# Editing a minibinder against a Streptococcus uberis regulator

The target is a MurR/RpiR family transcriptional regulator from Streptococcus uberis, possibly just one domain, and the binder has 69 residues. All structures and binding outcomes here are computed rather than measured.

Target: MLIKEELETYPFSPAEAVTVAFILREVEVLENLSIQAIAKKTYTQPSTLVRIAKKLGFKGWVDFKKAYLAEHDYLTRSFTKVDSNIPFSALDNPMSIAKKNWYFRKGYNR

Starting binder: SLPSRSELVKRVVEAASNFKEVDEKIVEALTYNVLPKAKQKAGLPSDDIDPKYAAEIKKEVLAELAAQQ

In silico complex, binder last:
């Protein structure tokens, strides 16, 4: 499952909702914003961003942000390809590998 | 001290400008972040938000955003 899809489907708290919406809708500016800047823009705290990252199975905000931006870049490159004979399932998704290494299902949503 | 309603509306409008697209759900969620933070900064209990007061702020914010377009 893509990180984008998990952000959309995970039952985040109301306090987290604005920050999640910002992450989903403002990905283009996210790369250049510090955790403090994002927290200020969404009227929350850096700890909220760390908690969002940990709920999705990352060690912290920096690891989440790196993987999320890499997924976005991968999807953008894949979407601009015109060769329909190359199945996307044949491409390794580096975010799935990184998420698998960081993510452990014990205690997550269950 | 707790800011006035007009100041809280201004803060929510300003925060909404950080989004390319703003809908009613974003305005409501921002209101429910701005109010607790303002109460916390004033040294007040921050988890007892009056939903009628929050709805009034949301309505004024939506009206102000519509007027800016």

The binder presents its first two helices and the loop between them. Its Ala15, Asn33, Val34 and Lys37 gather around target Tyr43, while its Ala29 and Leu30 cover target Val18. From the loop, Phe19 rests against target Val18, Ala21 and Phe22, and the binder's Lys20 and Asp23 form salt bridges with target Glu28 and Arg25, respectively.

Every edit is to the binder, and each mutant is compared with its parent, the best design so far.

## Mutant 1

The variant with alanine 29 to glycine and valine 34 to phenylalanine is predicted to bind worse. These helix 2 positions originally meet target Val18 and Tyr43, but the mutant cannot be placed reliably. The new ring may crowd the tyrosine, though the edits are not separated. The parent stays.

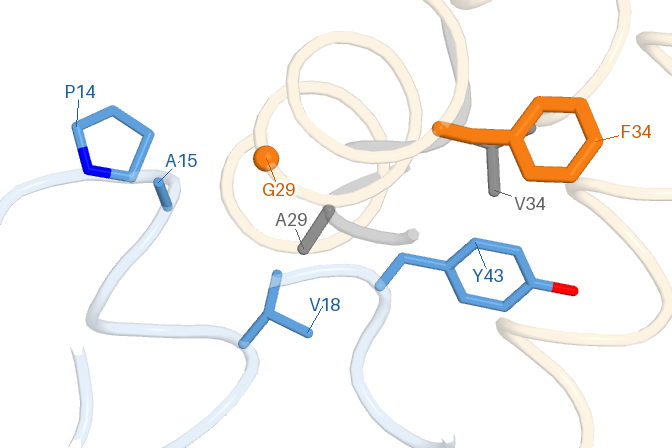
Alanine 29 to glycine and valine 34 to phenylalanine, with old side chains gray, new ones orange, and target residues, including Val18 and Tyr43, blue. Throughout, dashed lines are the polar contacts of just the one model drawn; only those that persist from model to model count as bonds in the text.

## Mutant 2

Aspartate 23 to isoleucine with alanine 29 to serine produces far looser predicted binding. No dependable pose emerges. Isoleucine cannot keep the salt bridge to target Arg25, and serine brings a hydroxyl to the hydrophobic target Val18, so either could contribute. Both are dropped.

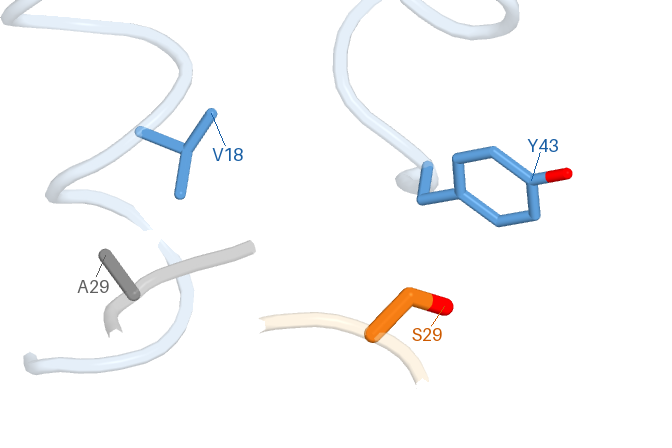
Alanine 29 to serine, laid onto the parent's pose beside target Val18 and Tyr43.

## Mutant 3

Glutamate 21 to tyrosine with lysine 37 to glutamine appears to improve predicted binding. In the binder's loop, Glu21 only grazes target Arg25, whereas Tyr21 lies against it and hydrogen-bonds to it through the backbone. Gln37 preserves the contact with target Tyr43, and binder Ile26 gains one with target Ala21. An aromatic ring suits arginine's flat surface, which may explain the gain, although neither edit is isolated. This becomes the parent.

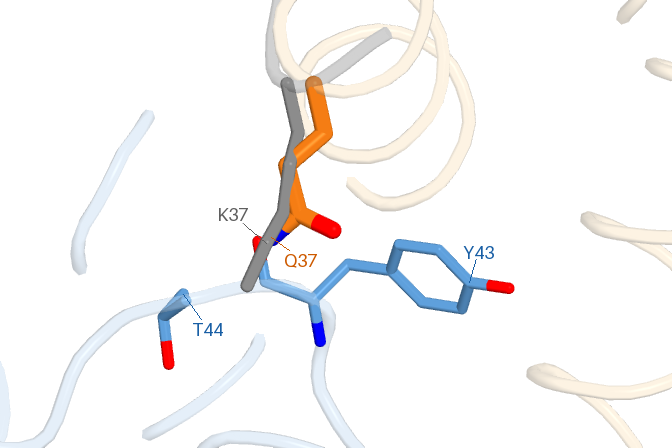
Lysine 37 to glutamine, with target Tyr43 and Thr44.

## Mutant 4

The variant with lysine 20 to glutamate and isoleucine 26 to tryptophan is expected to bind far worse. Its placement is uncertain. Binder Lys20 sits by target Glu26 and Glu28, where another acid should be repelled, and tryptophan may overfill isoleucine's space against target Ala21 and Arg25. Neither edit is kept.

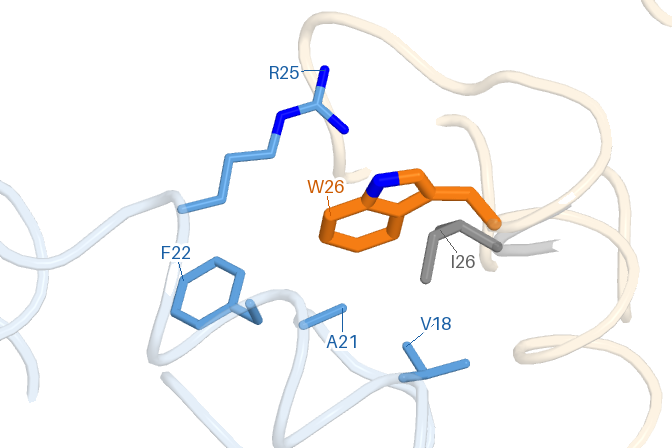
Isoleucine 26 to tryptophan, with target Val18, Ala21, Phe22 and Arg25.

## Mutant 5

Arginine 11 to leucine with isoleucine 26 to leucine gives tighter modelled binding than the parent. Position 11, in helix 1, only brushes target Tyr43 before and after. Leu26 actually makes less contact with target Ala21 and Arg25, while binder Asn33 now reaches target Val18. These contacts do not readily explain the gain. Both edits carry forward.

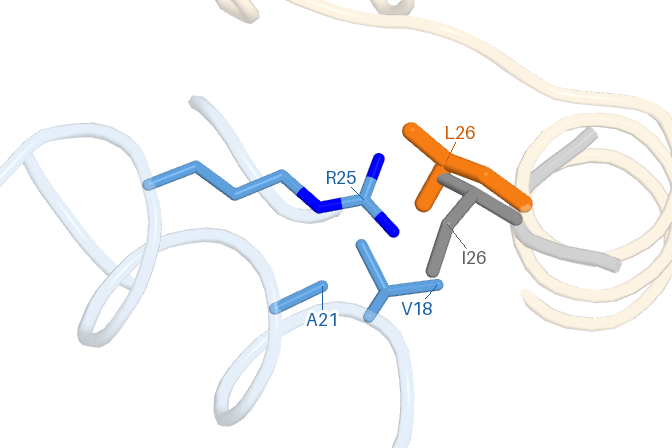
Isoleucine 26 to leucine, with target Val18, Ala21 and Arg25.

## Mutant 6

Phenylalanine 19 to valine with asparagine 33 to phenylalanine appears to impair predicted binding severely. There is no trustworthy pose. Valine is probably too short to span target Val18, Ala21 and Phe22, and phenylalanine cannot replace asparagine's hydrogen bond to the backbone of target Thr42. The parent stands.

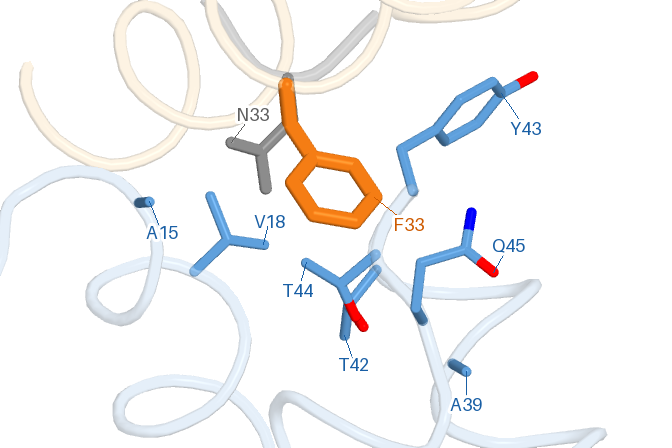
Asparagine 33 to phenylalanine, laid onto the parent's pose near target Val18, Thr42 and Tyr43.

## Mutant 7

The variant with leucine 11 to phenylalanine and valine 22 to proline is predicted to bind far worse. The positions remain in marginal contact with target Tyr43 and Arg25, respectively, so contacts offer no explanation. Proline might restrict the binder's loop unfavorably. Both edits are discarded.

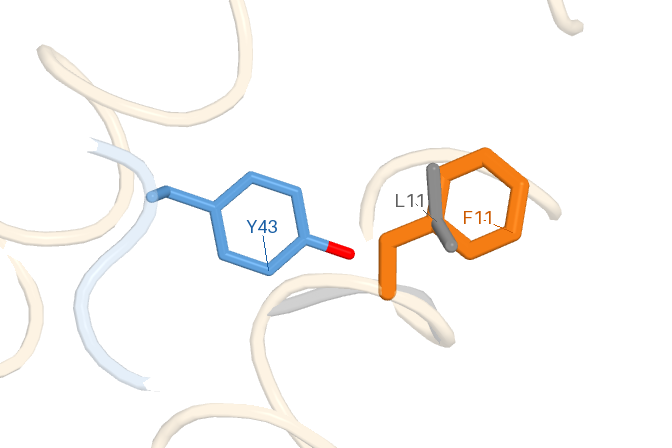
Leucine 11 to phenylalanine beside target Tyr43, with the parent laid onto the new pose.

## Mutant 8

Lysine 20 to arginine with leucine 26 to histidine produces much looser computed binding. The mutant finds no convincing position. Arginine keeps the charge but may fit poorly where lysine links target Glu28 and the backbone of target Arg25. Histidine adds polarity near target Val18 and Ala21, another possible cost. The parent stays.

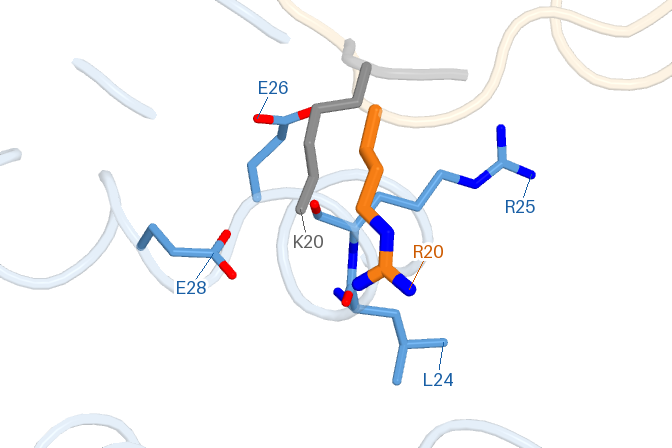
Lysine 20 to arginine, laid onto the parent's pose by target Arg25, Glu26 and Glu28.

## Mutant 9

Phenylalanine 19 to asparagine with valine 22 to isoleucine appears to weaken modelled binding greatly. The new contacts are uncertain. Binder Val22 hardly meets target Arg25, so the likelier cost is trading the ring over target Val18, Ala21 and Phe22 for a small polar amide. Neither edit survives.

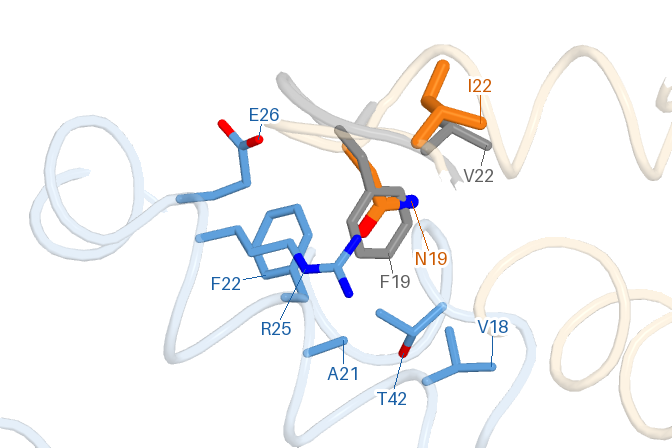
Phenylalanine 19 to asparagine and valine 22 to isoleucine, laid onto the parent's pose near target Val18, Ala21, Phe22 and Arg25.

## Mutant 10

The variant with leucine 11 to asparagine and lysine 20 to isoleucine is expected to bind far worse. Asn11 stays at the fringe of target Tyr43. Ile20 keeps the packing and backbone hydrogen bond with target Glu26, but loses the bond to target Arg25 and the salt bridge to target Glu28. Those losses plausibly outweigh a hydrogen bond gained between binder Asn18 and target Lys41. The parent stands.

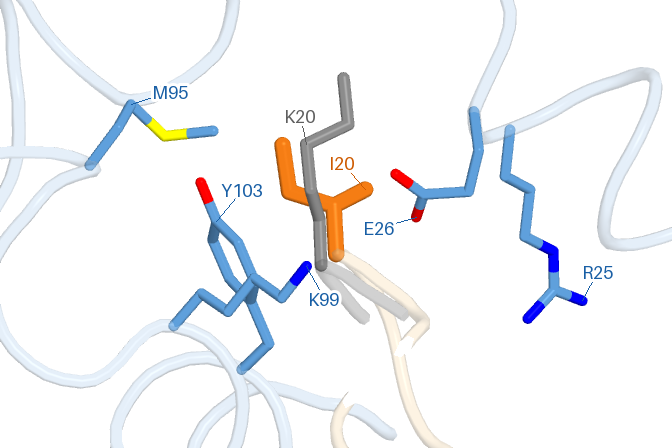
Lysine 20 to isoleucine near target Arg25 and Glu26, with the parent laid onto the new pose.

## Mutant 11

Tyrosine 21 to glutamate with glutamine 37 to histidine yields looser predicted binding. His37 still lies against target Tyr43, but Glu21 loses the backbone hydrogen bond to target Arg25. This suggests that an opposite charge alone does not engage that arginine from here, though histidine may share the blame. Both are dropped.

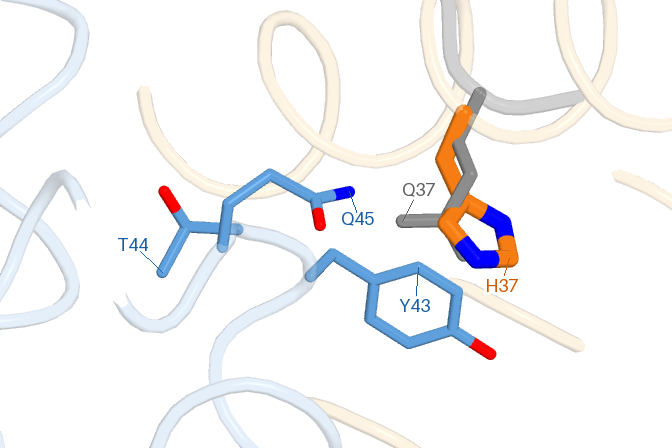
Glutamine 37 to histidine, with target Tyr43, Thr44 and Gln45.

## Mutant 12

Leucine 11 to glutamate with alanine 29 to glycine appears to improve computed binding. Where leucine only skims target Tyr43, Glu11 lies against it and forms a hydrogen bond, a natural pairing of carboxylate and phenol. Gly29 has little contact with target Val18, and the binder's Phe19 and Asn33 lose their packing there. The new bond plausibly outweighs those losses, though the edits are not separated. This becomes the parent.

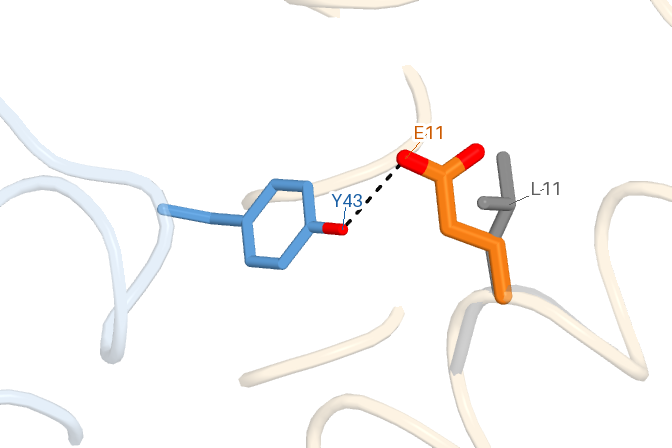
Leucine 11 to glutamate beside target Tyr43, with the previous parent laid onto the new pose.

## Mutant 13

The variant with aspartate 23 to tryptophan and glutamate 24 to aspartate is predicted to bind far worse. It cannot be positioned with confidence. Binder Glu24 has no lasting target contact, so suspicion falls on losing the salt bridge from Asp23 to target Arg25, as in mutant 2. The parent stays.

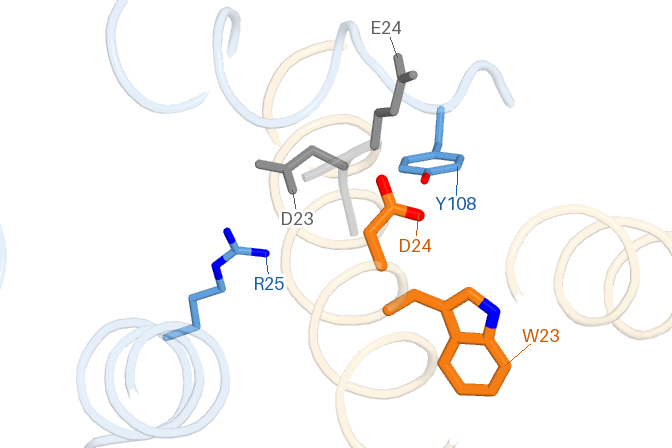
Aspartate 23 to tryptophan and glutamate 24 to aspartate, laid onto the parent's pose with target Arg25 and Tyr108.

## Mutant 14

Tyrosine 21 to glutamate with asparagine 33 to aspartate produces far looser modelled binding. The pose is unresolved. The ring against target Arg25 is gone, and aspartate, though asparagine's size, cannot donate a hydrogen bond to the backbone of target Thr42. Both changes may matter, and neither is kept.

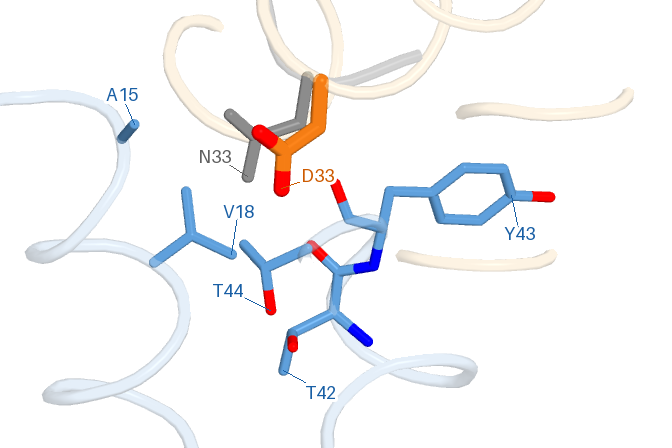
Asparagine 33 to aspartate, laid onto the parent's pose by target Thr42 and Tyr43.

## Mutant 15

Tyrosine 21 to glutamate with asparagine 33 to phenylalanine appears to impair predicted binding sharply. Again no reliable complex forms in the model. The edits remove the ring on target Arg25 and the amide bonded to target Thr42. Mutant 11 also carries Glu21 and suffers less, hinting that binder position 33 matters in its own right. The parent stands.

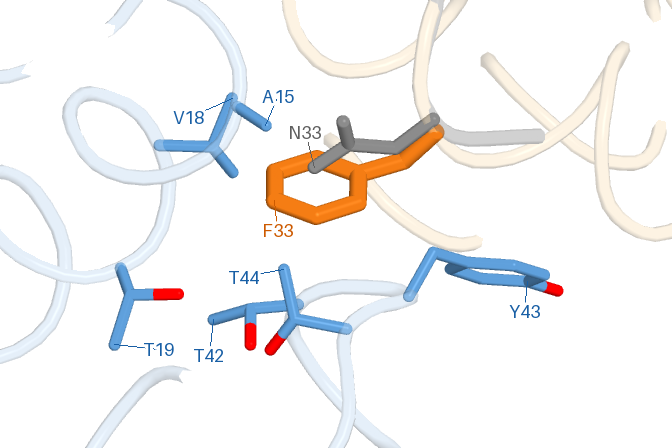
Asparagine 33 to phenylalanine, laid onto the parent's pose among target Val18, Thr42 and Tyr43.

## Mutant 16

The variant with lysine 20 to glutamate and leucine 65 to phenylalanine is expected to bind far worse. Glu20 retains the backbone hydrogen bond to target Glu26 but puts a like charge beside it, and the links to target Arg25 and Glu28 disappear. The binder shifts, and its Asn18 loses a hydrogen bond to the backbone of target Lys41. Position 65, in helix 3, makes no steady contact either way, so charge reversal is the likely cause. Both edits are discarded.

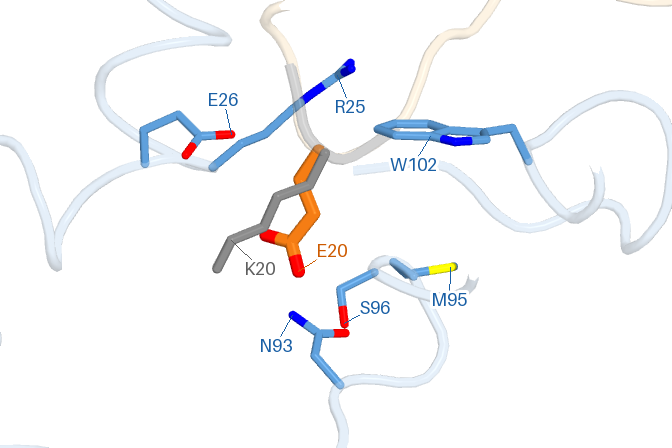
Lysine 20 to glutamate near target Arg25 and Glu26, with the parent laid onto the new pose.

## Mutant 17

Glutamate 11 to aspartate with leucine 65 to lysine gives looser computed binding. Asp11 keeps the charge but loses the hydrogen bond and packing with target Tyr43, while binder Lys65 stays out of the interface. Being one methylene shorter probably leaves the carboxylate out of reach. The parent stays.

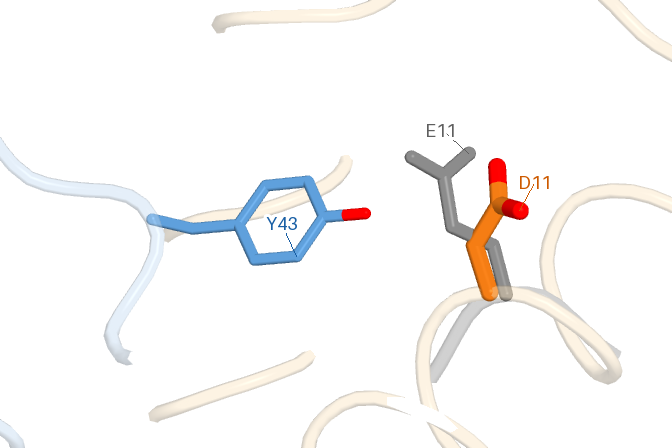
Glutamate 11 to aspartate, with target Tyr43.

## Mutant 18

Glutamate 11 to serine with phenylalanine 19 to isoleucine appears to weaken predicted binding greatly. No secure pose is found. Serine is probably too short to reach target Tyr43, and branched isoleucine may poorly replace a flat ring against target Ala21 and Phe22. Neither edit is kept.

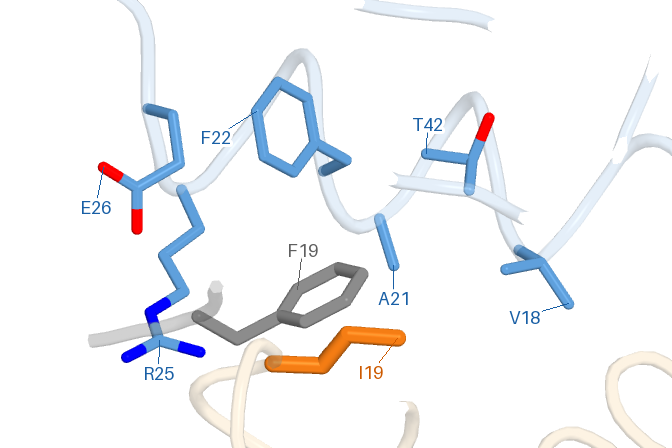
Phenylalanine 19 to isoleucine, with target Val18, Ala21 and Phe22.

## What this target wants

The best design is mutant 12, predicted to bind far better than the start, with a confidently modelled interface. Its net edits are arginine 11 to glutamate, glutamate 21 to tyrosine, isoleucine 26 to leucine, alanine 29 to glycine and lysine 37 to glutamine.

Final binder: SLPSRSELVKEVVEAASNFKYVDEKLVEGLTYNVLPQAKQKAGLPSDDIDPKYAAEIKKEVLAELAAQQ

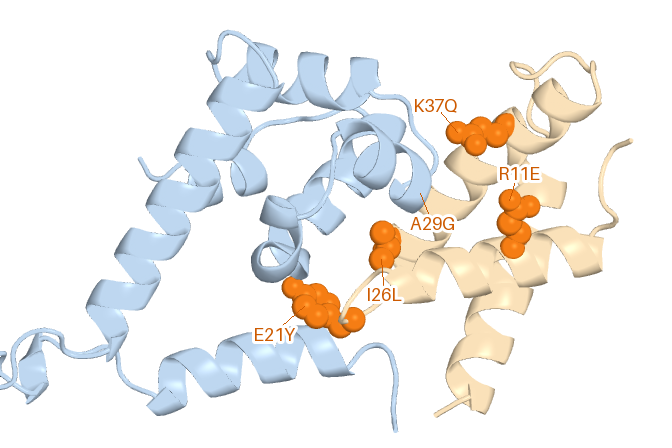
The whole final complex, with the target pale blue, the binder pale orange and side chains that differ from the start as orange spheres.

Because edits come in pairs, preferences at single positions are inferences. The predictions favor surrounding target Tyr43 with the binder's compact hydrophobic Ala15 and Val34 and with well-placed polar groups. These are a glutamate long enough to reach it from position 11, Gln37 bonding to its backbone, and the amides of Asn18 and Asn33 bonding to the backbones of target Lys41 and Thr42.

In the binder's loop, they favor an aromatic Phe19 against target Ala21 and Phe22, Lys20 beside target Glu26 and Glu28, and Tyr21 with an acidic Asp23 around target Arg25. In helix 2, aliphatic Leu26 and Leu30 cover target Val18.

The predictions argue against replacing the binder's Phe19, Lys20, Asp23 or Asn33, since every mutant that does so fares far worse. They also discourage a shorter acid at binder position 11, proline at 22, and rings at 26 or 34.